The starting design was an antibody Fv set against an archaeal ArnR1-like winged helix-turn-helix domain-containing protein. Its heavy-chain CDR-H2 rested on a largely hydrophobic patch, CDR-H3 made hydrogen bonds along a helix end and the following loop, and the light chain lay against a basic stretch.

Target sequence: MDEGFILANKFRRVIFDELVSGETDIKRIWKKNRMIPRVAQRIIDEFISGGIVEKKGNTYVFTEEGKKLVETIGK

Starting design: VH: QVQLVQSGAEVKKPGASVKVSCKAFGYTFTSHVIHWVRQAPGQGLEWVGWINPNFNLTNYAQKFQGRVTMTRDTSISTAYMELSRLRSDDTAVYYCARQAKFGHFLEIWGQGTMVTVSS VL: DIQMTQSPSSVSASVGDRVTIACRASESITFNLNWYQQRPGKAPQLLIYAADSLQSGVPSRFSGSGSGTDFTLTINSLQPEDFATYYCQQDYRTPYTFGGGTKLEIK

Predicted structure:
């Protein structure tokens, strides 16, 4: 998964930025951003299958690969 | 016990810089975002910005952009806020605060650091 | 920037009273509204997050309500330790702005 995939879709960017800002709860993200729950869940599942996010209990956190991508995009 | 301990009071001249430290105890430092909030004497609270210590990434209020730098040293569980080109209206108590793991609310606060800017 | 307006700026009340404090956002912030208490000479402390969720350890006499732009903090049966300044804060969009504060004084 590369930065172009994330930056090409505004909803992907919203979820990515919320995770960078320290939010770990997908339900809070979709409620805050007035997203359709299924859309938000689909995007987090894309990030998981793409290897940049993993689920830890009820939270979503960046993998080591994801951390590298965060640093690239934050630049 | 979870706590944030800040560096001591500072007195500075206009044009100088100040660097305030915030040492975290009792939790995994990189697992929570740290915010900085200031309060001028007799005034309300003003948000300065945050640092995510896991990524060394920051977000600053626009009014501080170009003058504030937030950093951290994960080896000693410490966050820093440096404010440059100080003015008299930068006189305030500066707080660090730990963000919750869910949401962006500030659940644990440091004791505050008084920074006084005078001629 | 999202402006947060608190009212009243001060209120005088007696132990045992019920007090309400209002907070209004300049645009919808959904439920992203937090309340803090600051006693004189002390750091702020979180009372309520997400408009109506009570932080652990906060007495049940504190409650919050509202969504969108209009929010209320209520203190039922005021206690001596409740005389402090109260701040709302939106955490919807940076900068995470605070209200101007409401000073609660003993009558």
């Amino acid at each position: 998964m590369d930065e172009g995939f994330i930056l090409a879709n505004k909803f992907r960017r919203v979820i990515f930025d919320e995770l960078v800002s320290g939010e770990t709860d997908i339900k809070r993200i979709w409620k805050k951003n007035r997203m359709i729950p299924r859309v938000a869940q689909r995007i987090i599942d894309e990030f998981i299958s793409g290897g940049i996010v993993e689920k830890k209990g009820n939270t979503y956190v960046f993998t080591e690969e994801g951390k590298k991508l965060v640093e690239t995009i934050g630049k | 016990q979870v706590q944030l301990v800040q560096s001591g009071a500072e007195v500075k001249k206009p044009g100088a810089s100040v660097k305030v430290s915030c040492k975290a105890f009792g939790y995994t430092f990189t697992s929570h975002v740290i915010h900085w909030v200031r309060q001028a004497p007799g005034q309300g609270l003003e948000w300065v910005g945050w640092i995510n210590p896991n990524f060394n990434l920051t977000n600053y209020a626009q009014k501080f952009q170009g003058r504030v730098t937030m950093t951290r040293d994960t080896s000693i569980s410490t966050a820093y806020m440096e404010l440059s080109r100080l003015r008299s209206d930068d006189t305030a108590v500066y707080y660090c605060a730990r963000q919750a793991k869910f949401g962006h609310f500030l659940e644990i606060w440091g004791q505050g650091t008084m920074v006084t800017v005078s001629s | 920037d999202i402006q947060m307006t608190q009212s009243p700026s001060s209120v005088s009340a007696s132990v045992g009273d019920r007090v309400t404090i209002a907070c209004r956002a300049s645009e919808s912030i959904t439920f992203n509204l937090n309340w803090y208490q600051q006693r004189p000479g002390k750091a702020p402390q979180l009372l309520i997050y997400a408009a109506d969720s009570l932080q652990s350890g906060v007495p049940s006499r504190f409650s919050g309500s509202g969504s969108g732009t209009d929010f209320t903090l209520t203190i039922n049966s005021l206690q001596p330790e409740d005389f402090a300044t109260y701040y709302c804060q939106q955490d919807y969009r940076t900068p995470y702005t605070f209200g101007g504060g409401t000073k609660l004084e003993i009558k």

Residues are numbered sequentially along each chain, not by an antibody numbering scheme. All structures and binding effects described here were predicted by a model, and none was measured in an experiment.

The first candidate carried heavy-chain F102S in CDR-H3, where Phe102 had lain against the target's Asp25, Arg28 and Thr59. The modelled interface improved, and this became the working design. Ser102 formed a hydrogen bond to Asp25, suggesting that a small hydroxyl group suited this charged spot better than an aromatic ring.

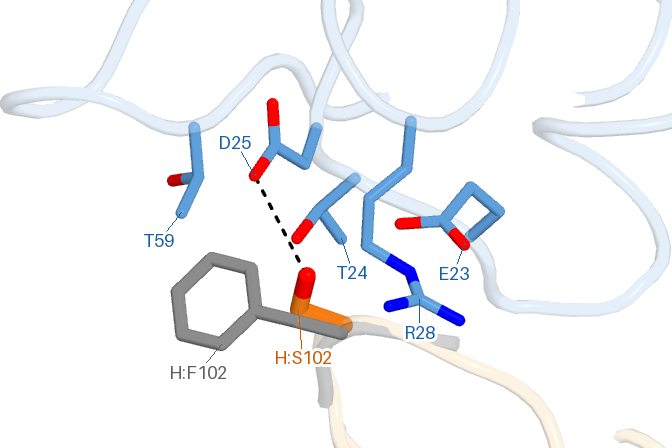
Heavy-chain F102S beside target Asp25, Arg28 and Thr59, with the old side chain gray, the new one orange and the target's residues blue. Here and below, any dashes link polar atoms that lie close in one sampled model; the text counts only contacts that most of the models share.

Heavy-chain G103R was paired with light-chain F31L. The backbone of Gly103 had hydrogen-bonded to target Glu23, while Phe31 in CDR-L1 had touched target Arg28, Lys31 and Lys32. The candidate ranked far worse and was dropped. The model could not place it reliably on the target. Arginine may not have fitted where glycine brought the loop close, but neither mutation was tested alone.

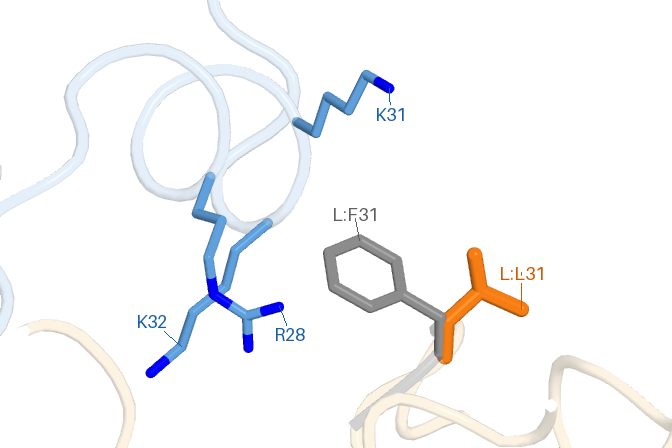
Light-chain F31L, overlaid on the earlier pose, near target Arg28, Lys31 and Lys32.

Heavy-chain K101R/S102Y changed neighbors in CDR-H3. Lys101 had bonded through its backbone to target Thr24, and Ser102 to target Asp25. Computed binding went down sharply, so the working design stood. No dependable pose emerged. Tyrosine returned a bulky ring to position 102, a plausible cause, though the arginine may have contributed.

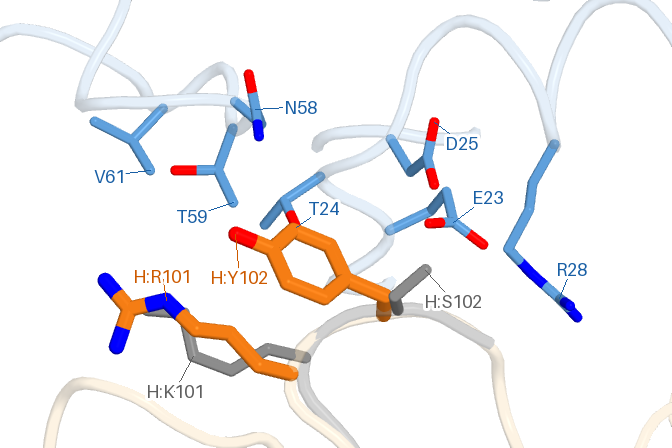
Heavy-chain K101R/S102Y, superimposed on the earlier pose, with target Thr24, Asp25 and Arg28.

In heavy-chain N54H/S102G, the residues replaced were Asn54 of CDR-H2, which only grazed target Lys67, and the serine bonded to target Asp25. The pair was computed to be strongly unfavorable and was set aside. Its placement was uncertain. Glycine removed the hydroxyl and may have loosened the loop, but its effect could not be separated from the histidine's.

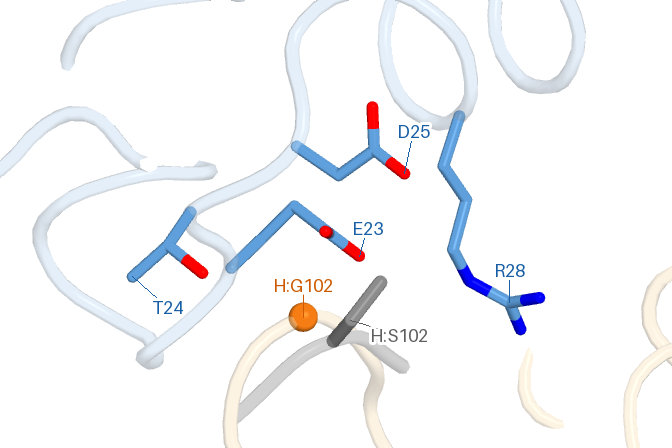
Heavy-chain S102G alongside target Glu23, Thr24, Asp25 and Arg28.

The next candidate combined heavy-chain F55Q with light-chain N32Y. Phe55 had nestled against target Phe62, Lys67 and Val70, and Asn32 against target Lys32. By the model, it was much less likely to bind, and it was not kept. There was no trustworthy complex to inspect. A polar amide may have matched the hydrophobic patch poorly, or tyrosine may have crowded Lys32.

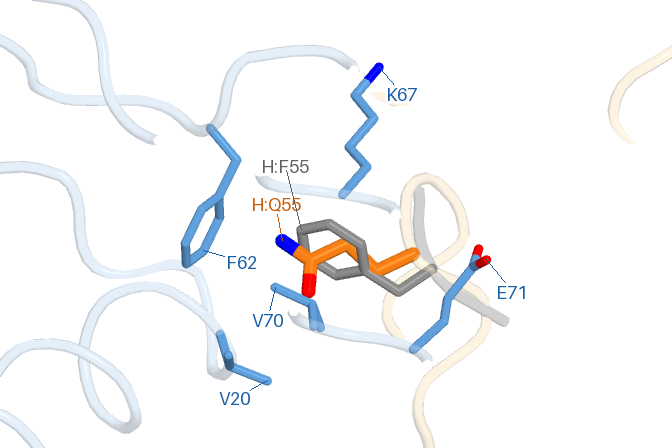
Heavy-chain F55Q, placed on the earlier pose, among target Val20, Phe62, Lys67 and Val70.

Heavy-chain N54F came with light-chain F31D, replacing the asparagine that brushed target Lys67 and the ring lying on target Arg28, Lys31 and Lys32. Computed binding went up, and both mutations entered the working design. Phe54 packed against Lys67, heavy-chain Trp50 gained contact with target Val20, and Asp31 had no consistent partner. The new ring probably covered the hydrocarbon part of the lysine, while aspartate may have suited the positive charge near the light chain. Either could have supplied the gain.

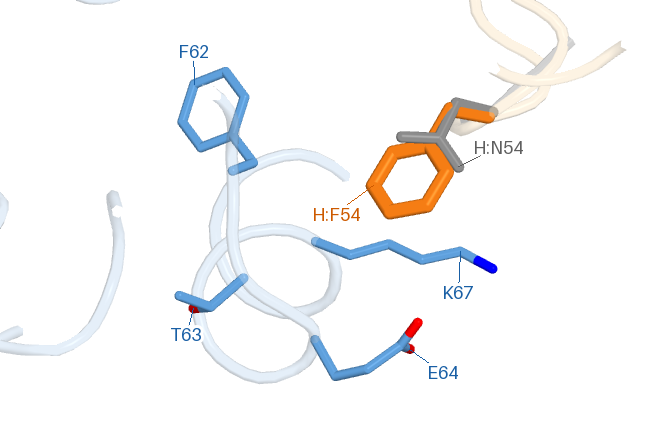
Heavy-chain N54F next to target Phe62, Thr63, Glu64 and Lys67.

Heavy-chain N52W was then tried with light-chain D91N. Asn52 in CDR-H2 had hydrogen-bonded to the backbone of target Val20, and Asp91 in CDR-L3 had only skimmed target Arg28 and Lys32. The modelled interface deteriorated severely, and both were discarded. No pose could be assigned with confidence. Tryptophan was perhaps too large for a site so near the target backbone, although the light-chain mutation could also have mattered.

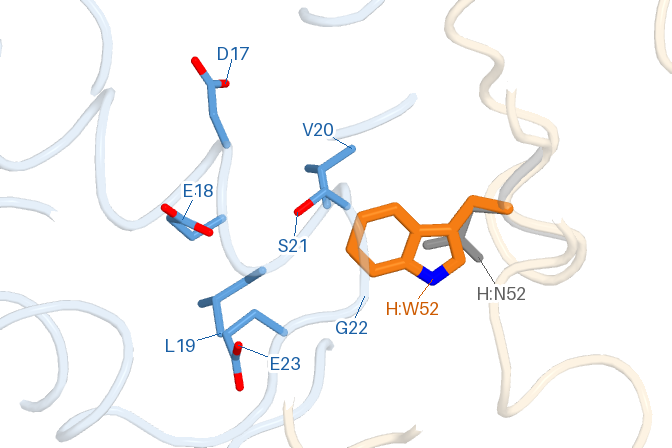
Heavy-chain N52W, overlaid on the earlier pose, by target Leu19, Val20, Ser21 and Gly22.

Heavy-chain F55L altered the ring that now contacted target Val20, Phe62, Lys67 and Val70. This candidate ranked better and became the working design. Leu55 kept the same partners, while neighboring Phe54 gained contact with target Glu64 and a backbone hydrogen bond to Lys67. The smaller hydrophobic side chain seemed to fill the patch while letting the loop settle more closely.

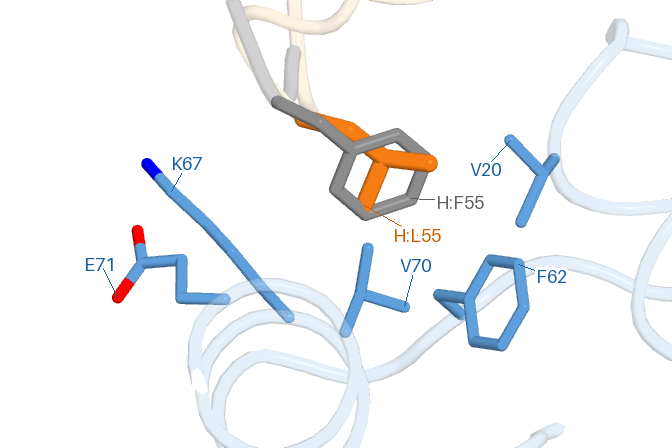
Heavy-chain F55L among target Val20, Phe62, Lys67 and Val70.

Heavy-chain L55G removed the side chain from that same patch. It was computed to be highly unfavorable, and leucine stayed. Gly55 made only glancing contact with target Lys67 and Glu71, and heavy-chain Phe54 lost target Glu64. The likely cost was leaving the hydrophobic surface uncovered.

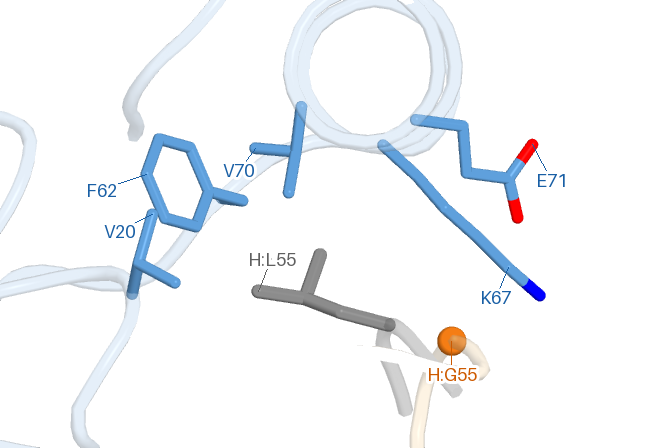
Heavy-chain L55G with target Val20, Phe62, Lys67, Val70 and Glu71.

Heavy-chain L55W put an indole where leucine had met target Val20, Phe62, Lys67 and Val70. Computed binding went down steeply, and leucine was again retained. Trp55 no longer touched Val20, and heavy-chain Phe54 came away from target Phe62, Thr63 and Glu64, although light-chain Asp91 gained a backbone hydrogen bond to target Lys32. Excess bulk at position 55 apparently disturbed its neighbor's packing.

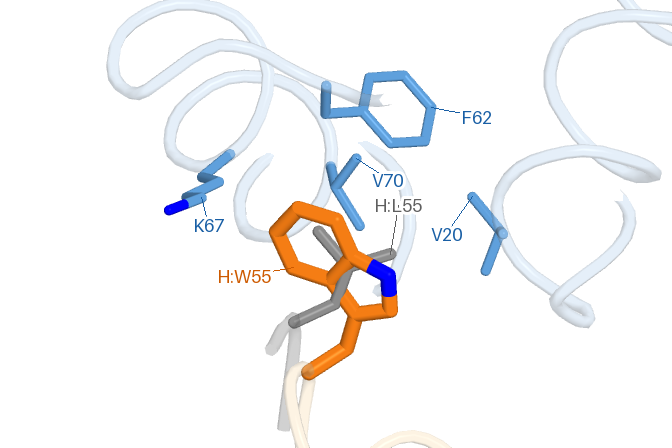
Heavy-chain L55W beside target Val20, Phe62, Lys67 and Val70.

Light-chain N32D/D91W changed residues with only faint contacts at this stage, Asn32 to target Arg28 and Lys32, and Asp91 to Lys32. The candidate ranked far worse and was left behind. Asp32 formed a salt bridge with Arg28 and Trp91 a backbone hydrogen bond to Lys32, while light-chain Asp31 lost a salt bridge it had by then acquired with target Lys31. These contacts did not readily explain so large a decline.

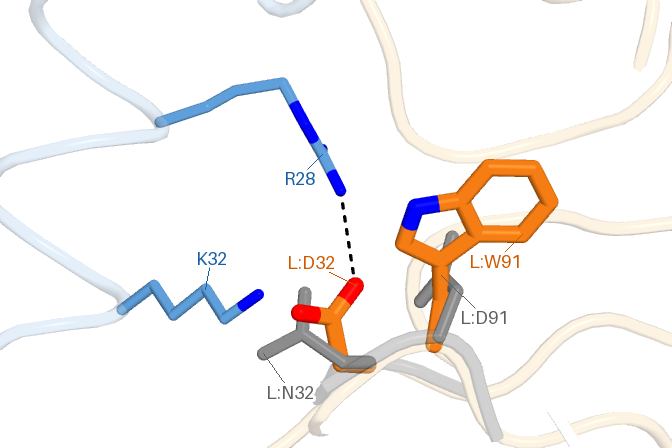
Light-chain N32D/D91W near target Arg28 and Lys32.

Heavy-chain H104R replaced a CDR-H3 histidine that both rested on and hydrogen-bonded to target Ser21. The model judged it much less likely to bind, and the working design was unchanged. Arg104 still bonded to Ser21, and added salt bridges to target Glu18 and Glu23 and a hydrogen bond to the Glu18 backbone. However, it also brought positive charge close to target Lys32. That repulsion, or the cost of accommodating a long charged side chain, may have outweighed the new bonds.

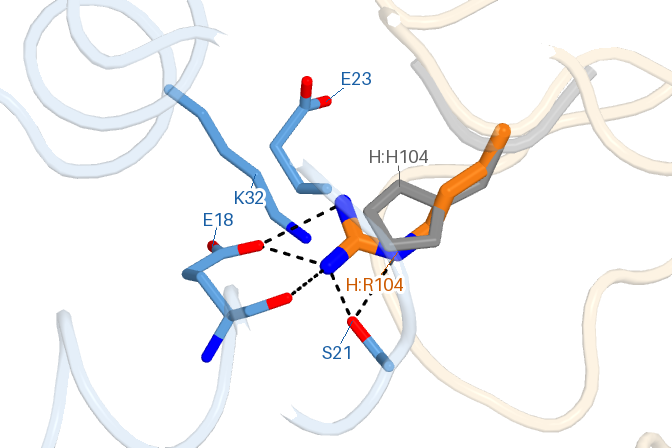
Heavy-chain H104R among target Glu18, Ser21, Glu23 and Lys32.

Heavy-chain N52F changed only the asparagine bonded to the backbone of target Val20. The modelled interface deteriorated greatly, so Asn52 remained. The model found no convincing arrangement for the complex. Phenylalanine cannot make that side-chain hydrogen bond, and together with the earlier tryptophan, it suggested that this site needed a compact polar residue.

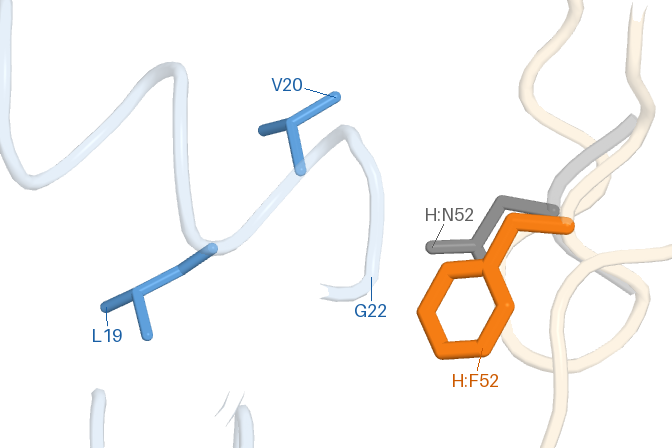
Heavy-chain N52F, superimposed on the earlier pose, with target Leu19, Val20 and Gly22.

Heavy-chain L57V/H104N involved Leu57 of CDR-H2, then touching target Val70, and the histidine on target Ser21. The pair was computed to be favorable and was carried forward. Val57 lay against target Val20, and Asn104 hydrogen-bonded to both the backbone and side chain of Ser21. The smaller residues may have fitted this helix end more snugly, but the gain could not be assigned to either alone.

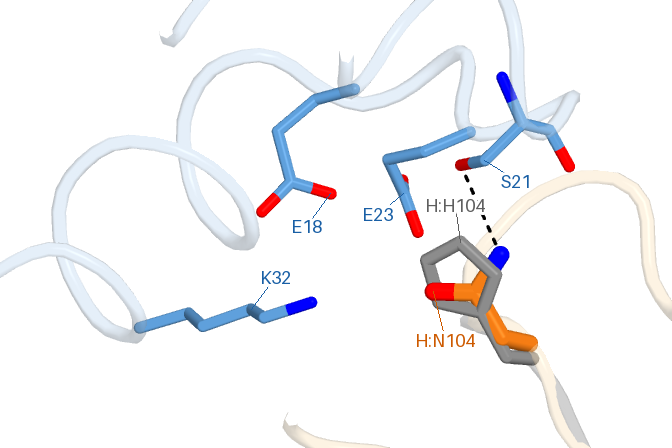
Heavy-chain H104N beside target Glu18, Ser21, Glu23 and Lys32.

Light-chain Y92F took the hydroxyl off a CDR-L3 tyrosine that leaned on target Lys32 and bonded to it through the backbone. Computed binding was essentially unchanged, and tyrosine was kept. Phe92 preserved both interactions, implying that the hydroxyl contributed little.

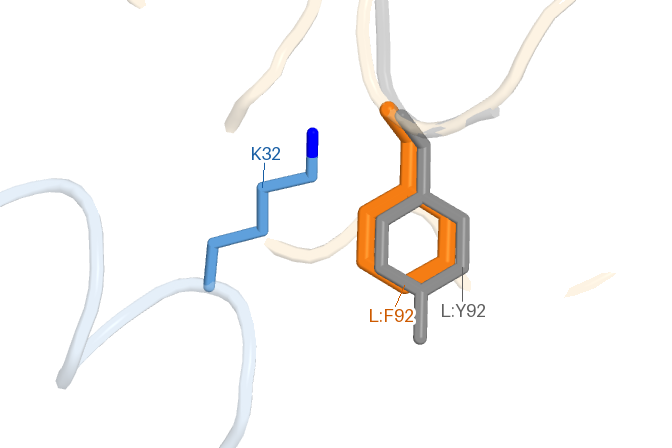
Light-chain Y92F next to target Lys32.

Heavy-chain N104T exchanged the asparagine bonded to target Ser21 for threonine. It ranked about the same, and the working design kept Asn104. Thr104 only brushed target Ser21, Glu23 and Arg28. The backbone-to-backbone bond between heavy-chain Lys101 and target Thr24 also disappeared, as did the bond from heavy-chain Ser102 to target Asp25. The contacts did not account for the even result, though a small, neutral residue here may have mattered more than any particular bond.

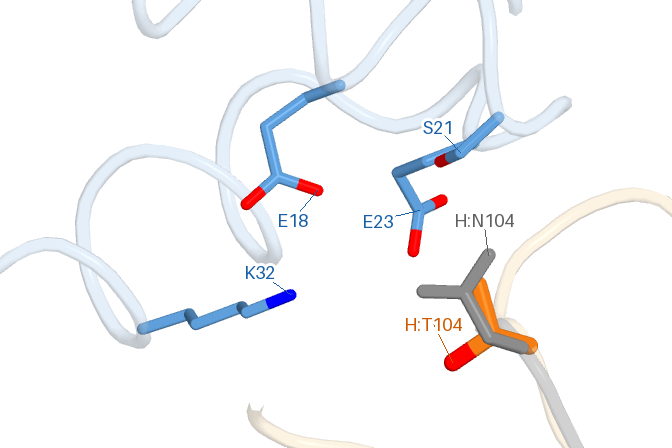
Heavy-chain N104T with target Glu18, Ser21, Glu23 and Lys32.

The best design overall carried heavy-chain N54F/F55L/L57V/F102S/H104N and light-chain F31D. It ranked far better than the start, and its interface was predicted with confidence.

Final design: VH: QVQLVQSGAEVKKPGASVKVSCKAFGYTFTSHVIHWVRQAPGQGLEWVGWINPFLNVTNYAQKFQGRVTMTRDTSISTAYMELSRLRSDDTAVYYCARQAKSGNFLEIWGQGTMVTVSS VL: DIQMTQSPSSVSASVGDRVTIACRASESITDNLNWYQQRPGKAPQLLIYAADSLQSGVPSRFSGSGSGTDFTLTINSLQPEDFATYYCQQDYRTPYTFGGGTKLEIK

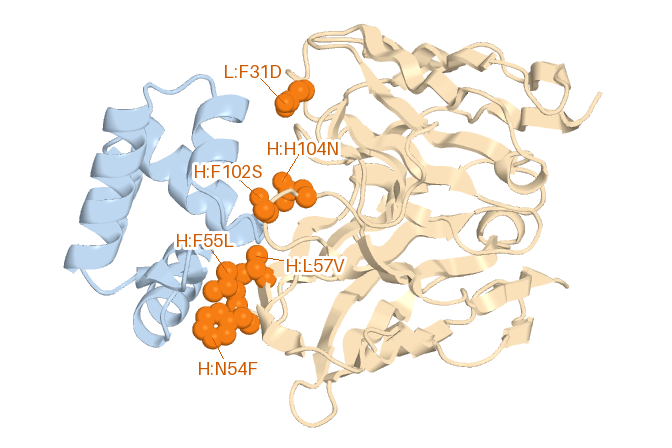
The whole final complex, with the target pale blue, the binder pale orange and side chains that differ from the start as orange spheres.

Against this target, the predictions favored hydrophobic cover for the patch around its Val20, Phe62, Lys67 and Val70, supplied by heavy-chain Trp50, Phe54, Leu55 and Val57. Size mattered at position 55, where leucine ranked above phenylalanine and far above glycine or tryptophan. Along the target's Val20 to Asp25, they favored hydrogen bonds from heavy-chain Asn52, Gln99 and Ser102 and the backbones of Lys101 and Gly103, with a small, neutral polar residue at 104. On the light chain, Asn32 and either tyrosine or phenylalanine at 92 met target Lys32.

The predictions argued against aromatic rings at heavy-chain 52 and 102 and arginine at 104. Less certainly, because they came only in paired mutations, they also disfavored replacing heavy-chain Gly103 or light-chain Asn32 and Asp91. Added salt bridges did not ensure better computed binding, and side chains matched to the local space and polarity generally fared best.